The starting design is a 76-residue minibinder with three helices, modeled against a perlucin-like protein from the oyster Saccostrea cucullata.

Target sequence: MSSCSEGWMQYLDHCYLLRTTPTSWDNAILQCQSLGSYLVEIETKEEDEWIRKIGALEIPSVNGIWTGGTVFGNEHSFIWNNSKKELNYTNWEENEPNNYGGNEDCLVIIVPDGNWYDEICDKQYQFVCEKKHPF

Starting binder sequence: QNFSFLNAGKTKEEFKESYKNAEGYSPENLKKRIKIVEEFIEEDVERFPEEEREGIIASLKIRYEAKKDALEELEQ

Backbone model:
Amino acid sequence: MSSCSEGWMQYLDHCYLLRTTPTSWDNAILQCQSLGSYLVEIETKEEDEWIRKIGALEIPSVNGIWTGGTVFGNEHSFIWNNSKKELNYTNWEENEPNNYGGNEDCLVIIVPDGNWYDEICDKQYQFVCEKKHPF
Amino acid sequence: QNFSFLNAGKTKEEFKESYKNAEGYSPENLKKRIKIVEEFIEEDVERFPEEEREGIIASLKIRYEAKKDALEELEQ
Repeated sequence: MSSCSEGWMQYLDHCYLLRTTPTSWDNAILQCQSLGSYLVEIETKEEDEWIRKIGALEIPSVNGIWTGGTVFGNEHSFIWNNSKKELNYTNWEENEPNNYGGNEDCLVIIVPDGNWYDEICDKQYQFVCEKKHPF
Repeated sequence: QNFSFLNAGKTKEEFKESYKNAEGYSPENLKKRIKIVEEFIEEDVERFPEEEREGIIASLKIRYEAKKDALEELEQ
């Protein structure tokens, strides 16, 4: 029997929920928190591939997936918002993050290819919530 | 009550119509997404409890067919 709640997809020791209604990064954070979860934090190549797959199953009006990555400090360095850890595994597109326009402080994955970009946090994308499976 | 992979009551045509305004709507991106759906059905559905698999496959097939029809329309 599945150990993830209805509507959540289990992958290894975590549960994932895709939300396809586009929203800002801040609102995505709040929605995941209201569900006892957090905006996805990608720690391995395998997890990155999983997120890319589930985000590409549908073709929403925008082709990106918000993640929990956000800027920390003055150097435009990214951390994971929930764990507060520096990024270890990354999949930045070539020459990214580029802080285009000086205000791209949030991490988005562009599907179907799945490379990472920095982006204006007010832009609206689909998103994935993540929570740990209790076992 | 209707989740995206549980086929939220949309027909193949309704899915196809929703794709027309999507960013990155192109033959190349449709082909990539079609391949992802094929691989998901073949490789990843087995990660789910057996009793859920039939419903997940049915939902994915509707999306798959909508994407194939969209691709055919673009290539005409």

All structures and binding effects here are computed, and none has been tested experimentally. Target residues are always labelled as such; all others belong to the binder.

The binder's second helix lays Ile36, Val37 and Phe40 against a target helix bearing Trp50, Lys53, Ala56 and Leu57. Tyr19, Arg33 and Lys67 gather around target Ile59 in the following loop. Salt bridges join Lys32 to target Asp113, Asp44 to target Lys53, and Arg63 to target Glu58. This design is our first lead.

## Candidate 1

Q: Will leucine in place of Ala22, alanine in place of Arg33 and glutamate in place of Asp44 let the binder engage the target more strongly in the model?

A: No, far less strongly, by prediction. In the current lead, Arg33 hydrogen-bonds to the backbone of target Ala56 and Glu58, which alanine's side chain cannot do. That is a plausible cause, but no reliable pose emerges, and the other mutations may contribute.

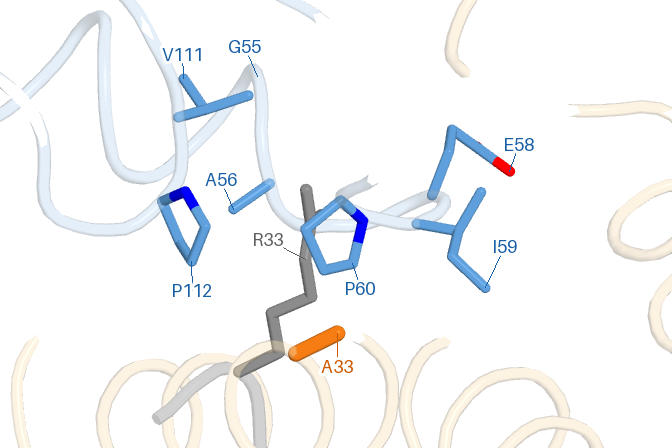
Alanine in place of Arg33 near target Ala56, Glu58 and Pro112, with the old side chain gray, the new one orange and target residues blue. Dashes in these pictures mark polar contacts in a single prediction; the text follows the consensus of the predictions, so the two can differ.

## Candidate 2

Q: Would histidine in place of Ile36 make modeled binding weaker than the current lead's, or stronger?

A: Much weaker, the prediction says. Ile36 rests against target Lys53 and Ala56. The variant cannot be placed with confidence, but a polar ring probably fits poorly where a branched hydrocarbon sits between the two helices.

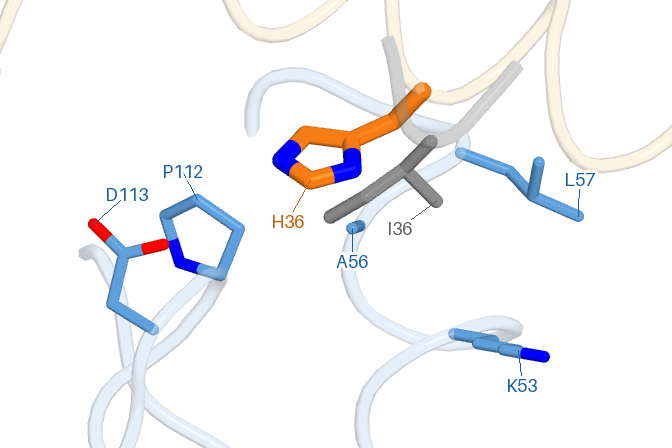
Histidine in place of Ile36, near target Lys53, Ala56 and Leu57.

## Candidate 3

Q: How does computed binding shift, if at all, with proline in place of Leu6?

A: It is predicted to shift upward. Leu6, in the N-terminal loop, has no lasting partner, whereas proline settles against target Leu18 and Thr20. Its ring restricts the backbone and may hold the loop in a useful shape. Ile36 also gains contact with target Arg52. This becomes the current lead.

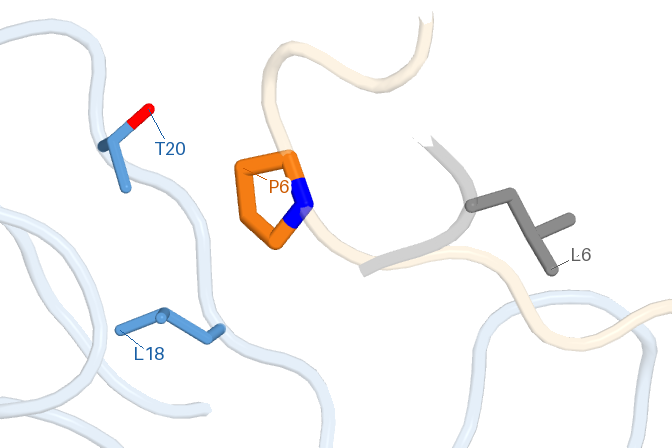
Proline in place of Leu6 beside target Leu18 and Thr20, with the old binder laid onto the new pose.

## Candidate 4

Q: Which is expected to bind more tightly, the current lead or a variant with glutamine in place of Phe48, leucine in place of Pro49 and aspartate in place of Glu51?

A: The current lead, by a wide predicted margin. In the loop after the second helix, Phe48 meets target Met9, and Pro49 meets target Met1 and Ser2; Glu51 has no regular partner. Losing the aromatic ring or loosening the loop could hurt, though there is no dependable pose to check.

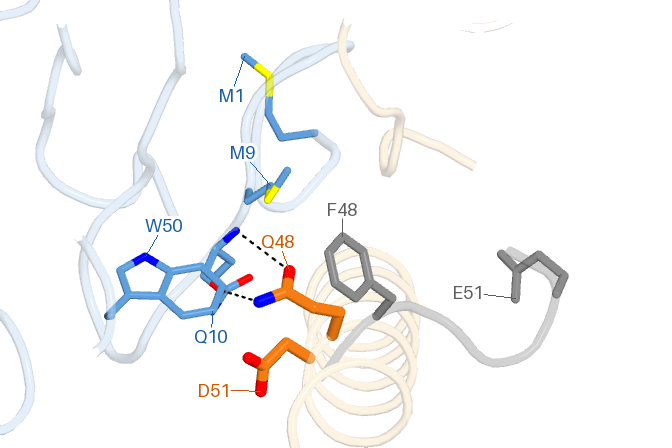
Glutamine in place of Phe48 and aspartate in place of Glu51, with target Met1, Met9, Gln10 and Trp50.

## Candidate 5

Q: Will histidine in place of Asn7, phenylalanine in place of Tyr19 and isoleucine in place of Leu30 strengthen predicted binding?

A: No, modeled binding weakens. Phe19 still lies against target Ile59, but positions 7 and 30 lose their faint contacts. Phe3 also leaves target Gly7 and Met9, and Pro6 leaves target Leu18, suggesting a disturbed N-terminal loop.

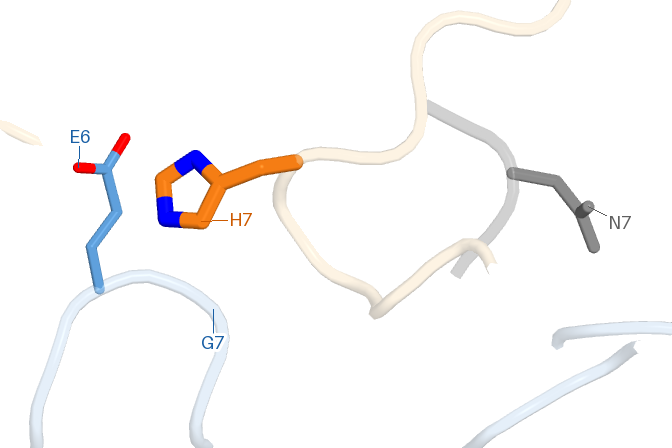
Histidine in place of Asn7 near target Glu6 and Gly7, with the old binder laid onto the new pose.

## Candidate 6

Q: Would a variant with tyrosine in place of Phe48 be expected to bind more weakly or more strongly?

A: More weakly, as computed. Phe48 leans on target Met9, while tyrosine only grazes target Met9, Gln10 and Trp50. The sole addition is a hydroxyl, which this largely nonpolar spot seems to accommodate poorly.

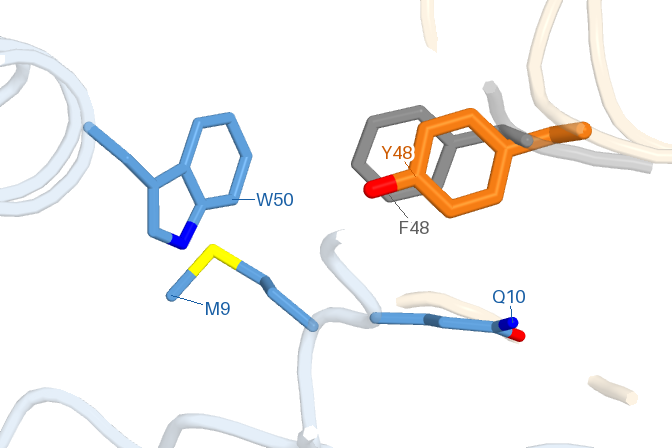
Tyrosine in place of Phe48, near target Met9, Gln10 and Trp50.

## Candidate 7

Q: Can you tell how predicted binding shifts with alanine in place of Val37?

A: It shifts downward in the model. Val37, on the second helix, presses against target Leu57, which alanine scarcely reaches. Glu23 also loses contacts along target Ser61 to Asn63, so valine's bulk may help seat the binder more widely.

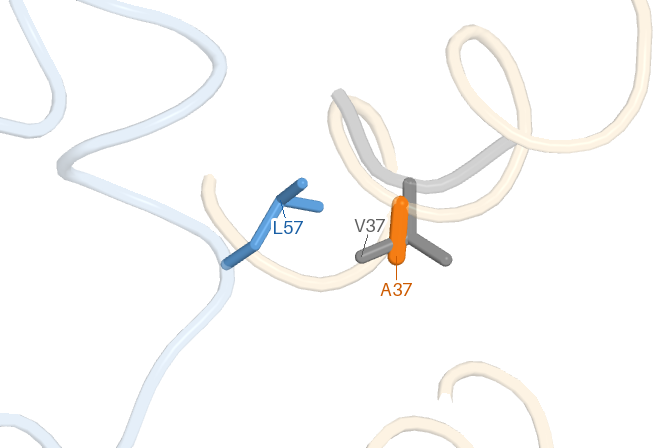
Alanine in place of Val37, beside target Leu57.

## Candidate 8

Q: Compare the current lead with a variant carrying tyrosine in place of Phe3, alanine in place of Leu30 and lysine in place of Arg47: which is predicted to bind more tightly?

A: The current lead is expected to. Phe3 lies across target Gly7, Trp8 and Met9, whereas tyrosine finds no stable contact. Lys47 still meets target Tyr11, and Leu30 has little contact to lose, so position 3 is the likeliest cause, though it is not tested alone.

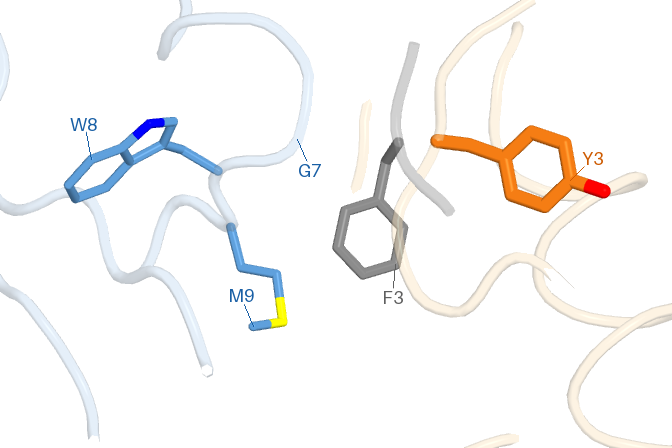
Tyrosine in place of Phe3, with target Gly7, Trp8 and Met9.

## Candidate 9

Q: Will arginine in place of Tyr19, glutamate in place of Asp44 and arginine in place of Glu51 give a stronger modeled hold?

A: No, a far weaker one is predicted. Tyr19, on the first helix, covers target Ile59; arginine gives up that contact, and the binder shifts position. Glu44 keeps the salt bridge but leaves target Trp50, and Arg51 finds no partner. A charge may be a poor substitute for a ring beside isoleucine.

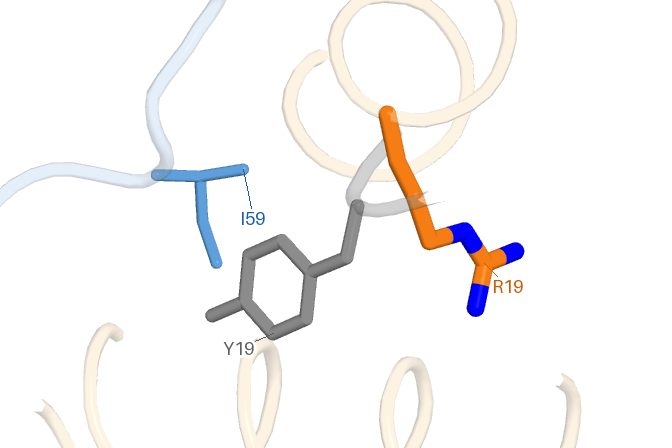
Arginine in place of Tyr19, with target Ile59.

## Candidate 10

Q: Would valine in place of Ser4, isoleucine in place of Asn21 and phenylalanine in place of Lys67 make computed binding weaker or stronger?

A: Stronger, by prediction. On the third helix, Phe67 gives up lysine's hydrogen bond to the backbone of target Leu57 but sets a nonpolar ring against target Ile59. Phe15 joins that cluster as Arg33 leaves it, Pro6 reaches target Glu58, and Ala22 meets target Ser61. Val4 has no steady partner, and Ile21, like asparagine, only brushes target Ser61. Better burial of target Ile59 is a reasonable explanation, but no mutation is isolated. All three enter the current lead.

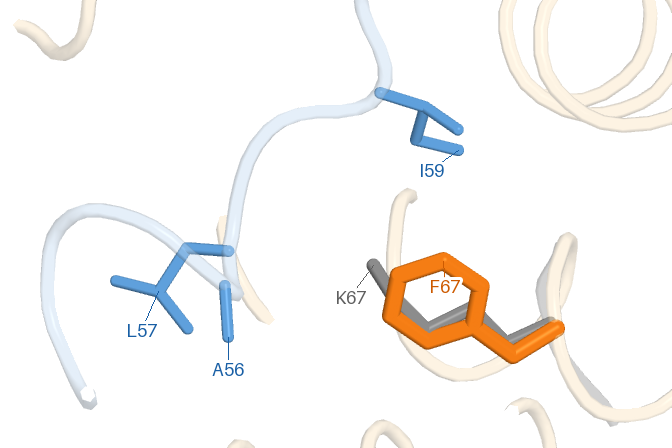
Phenylalanine in place of Lys67, near target Ala56, Leu57 and Ile59.

## Candidate 11

Q: How does predicted binding move, if at all, with alanine in place of Ile41, tyrosine in place of Phe48 and asparagine in place of Lys61?

A: Sharply downward, as modeled. Tyr48 trades packing against target Met9 for a hydrogen bond to the backbone of target Gln10. Positions 41 and 61 have no steady target contact before or after, so any cost there may come through the binder's own helices.

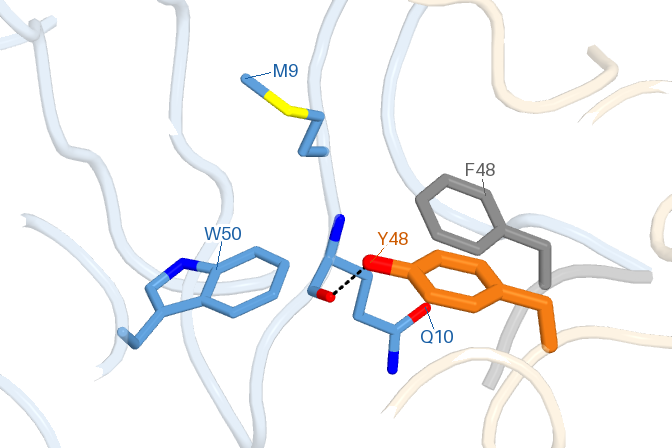
Tyrosine in place of Phe48, with target Met9, Gln10 and Trp50.

## Candidate 12

Q: Which is expected to hold tighter, the current lead or a variant with isoleucine in place of Glu23, leucine in place of Pro49 and isoleucine in place of Leu60?

A: The current lead, by a large computed margin. Glu23, in a loop, hydrogen-bonds to the backbone of target Ser61 and Asn63; isoleucine instead pairs its backbone with target Val62. Leu49 reaches target Met1 and Ile60 keeps target Leu57, but Pro6 and Phe67 lose packing. The altered pairing may pull the binder out of alignment.

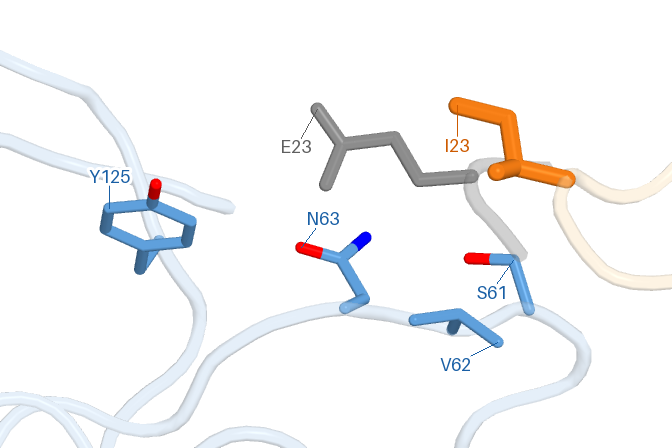
Isoleucine in place of Glu23, near target Ser61, Val62 and Asn63.

## Candidate 13

Q: Are serine in place of Asn2, glutamate in place of Asp44 and tyrosine in place of Phe48 predicted to let the binder engage more strongly?

A: No, less strongly in the model. Ser2 merely skims target Gly7, and Glu44 preserves aspartate's contacts. Tyr48 again exchanges target Met9 for a bond to target Gln10, which apparently does not repay the lost packing.

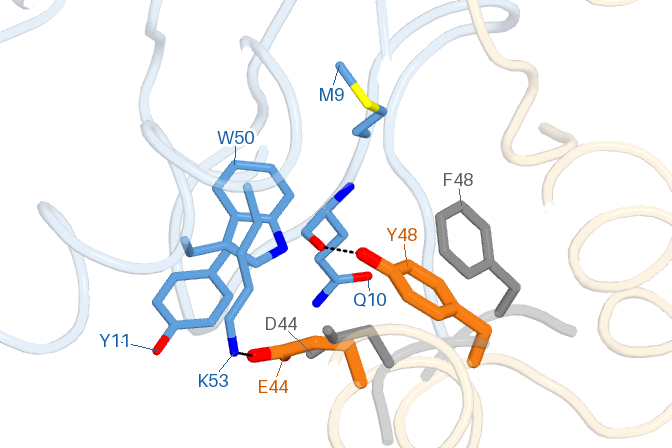
Glutamate in place of Asp44 and tyrosine in place of Phe48, near target Met9, Gln10, Trp50 and Lys53.

## Candidate 14

Q: Would isoleucine in place of Phe5, arginine in place of Pro6 and leucine in place of Phe67 weaken modeled binding or strengthen it?

A: They are predicted to weaken it greatly. Position 5 loses target Leu57, position 6 loses target Leu18, Thr20 and Glu58, and position 67 loses target Ile59. Each ring's packing disappears, so the blame cannot be apportioned.

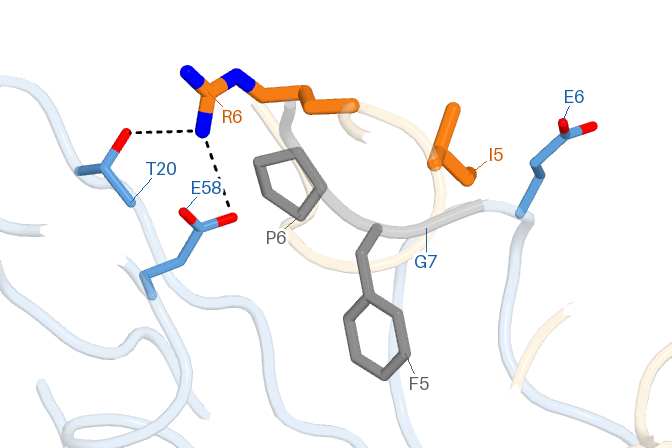
Arginine in place of Pro6 and isoleucine in place of Phe5 near target Glu6, Thr20 and Glu58, with the old binder laid onto the new pose.

## Candidate 15

Q: What shift, if any, comes from glutamate in place of Asp44 alone?

A: Essentially none is predicted. Both acids rest on target Trp50 and form a salt bridge with target Lys53, so the extra length seems tolerated. This suggests that the accompanying mutations drive the losses in candidates 1, 9 and 13. The current lead keeps aspartate.

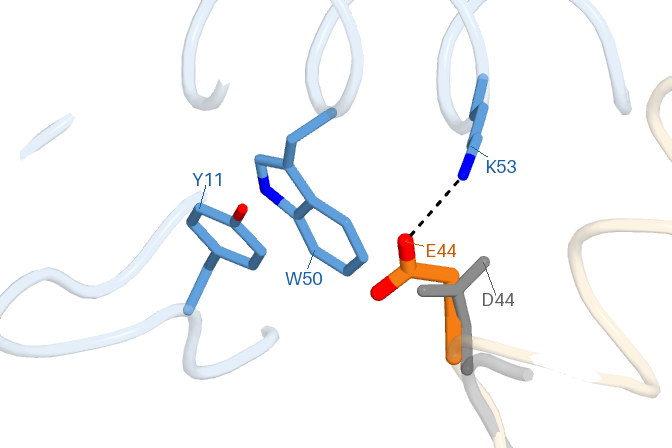
Glutamate in place of Asp44, near target Tyr11, Trp50 and Lys53.

## Candidate 16

Q: Compare leucine in place of Phe15 with the current lead: which is expected to bind more tightly?

A: The current lead, by prediction. Phe15 reaches from the first helix to target Ile59, while the smaller leucine makes only glancing contact. Being nonpolar appears insufficient here without the ring's size or shape.

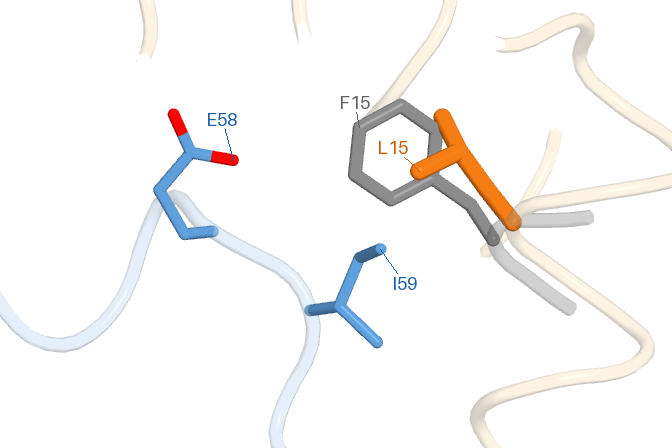
Leucine in place of Phe15, near target Glu58 and Ile59.

## Candidate 17

Q: Will tyrosine in place of Phe5, isoleucine in place of Ser18 and valine in place of Ala22 tighten predicted binding?

A: No, computed binding is much weaker. Ile18 and Val22 add packing against target Ile59 and Pro60, respectively, but Tyr5 loses target Leu57. Phe3 and Pro6 also lose contacts, and Glu23 drops its backbone bond to target Ser61. These losses seem to outweigh the added packing.

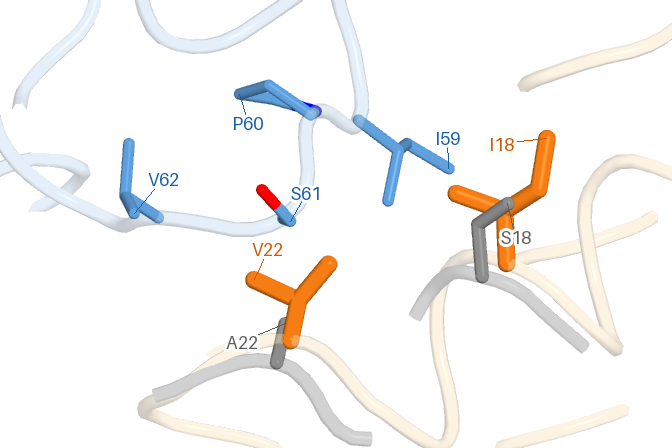
Valine in place of Ala22 and isoleucine in place of Ser18, near target Ile59, Pro60 and Ser61.

## Candidate 18

Q: Would methionine in place of Phe3, glutamine in place of Asn7 and phenylalanine in place of Tyr19 leave predicted binding weaker or stronger?

A: Far weaker, as modeled. Met3 contacts target Glu6 instead of target Gly7, Trp8 and Met9. Asn7 hydrogen-bonds to target Thr20 and Glu58 in the current lead, and the longer glutamine keeps only the latter bond. Phe19 retains target Ile59, which points toward the N-terminal loop as the cause.

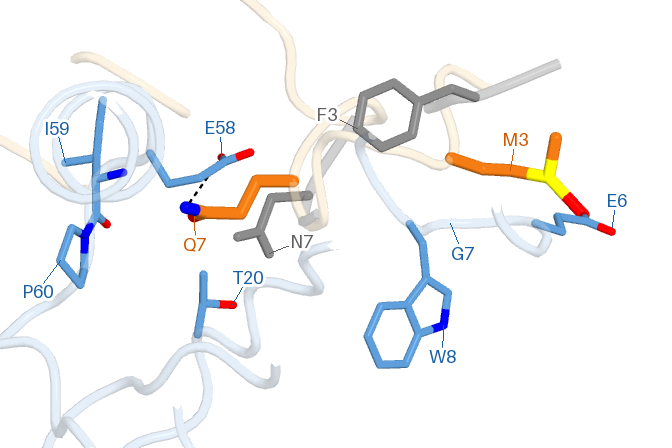
Glutamine in place of Asn7 and methionine in place of Phe3, near target Glu6, Trp8, Thr20 and Glu58.

## What the target asks for

The best design is candidate 10, predicted to bind far better than the start. It carries valine in place of Ser4, proline in place of Leu6, isoleucine in place of Asn21 and phenylalanine in place of Lys67.

Final binder sequence: QNFVFPNAGKTKEEFKESYKIAEGYSPENLKKRIKIVEEFIEEDVERFPEEEREGIIASLKIRYEAFKDALEELEQ

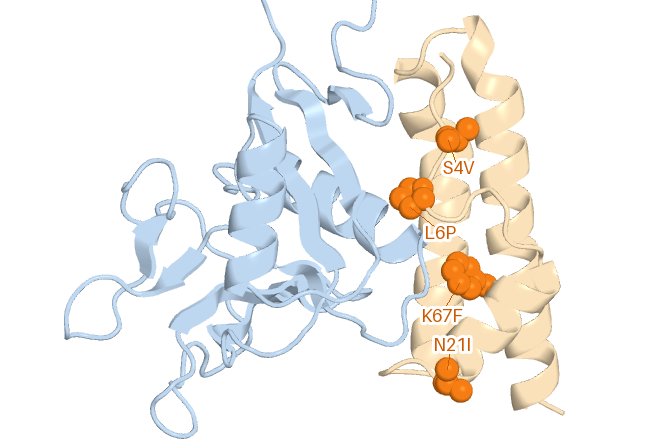
The whole final complex, with the target pale blue, the binder pale orange and side chains that differ from the start as orange spheres.

The predictions favor nonpolar cover for target Leu57 and Ile59. Aromatic rings at binder positions 15, 19 and 67 surround the isoleucine, while Phe5, Val37, Phe40 and Leu60 meet the leucine. Branched hydrocarbons at 36 and 37 suit the target helix, phenylalanines at 3 and 48 suit target Met9, and proline at 6 suits target Leu18 and Thr20.

Around this packing, the favored design keeps hydrogen bonds from Asn7, Glu23 and Arg33, and salt bridges from Lys32, Asp44 and Arg63. Either acid serves at 44. Single mutations support the preferences at 6, 15, 36, 37, 44 and 48; the rest are inferred from grouped mutations or contacts alone.

The predictions argue against smaller side chains at 15 and 37, histidine at 36 and tyrosine at 48. More tentatively, they also disfavor tyrosine at 3 or 5, arginine at 19, and nonpolar replacements for Glu23 or Arg33.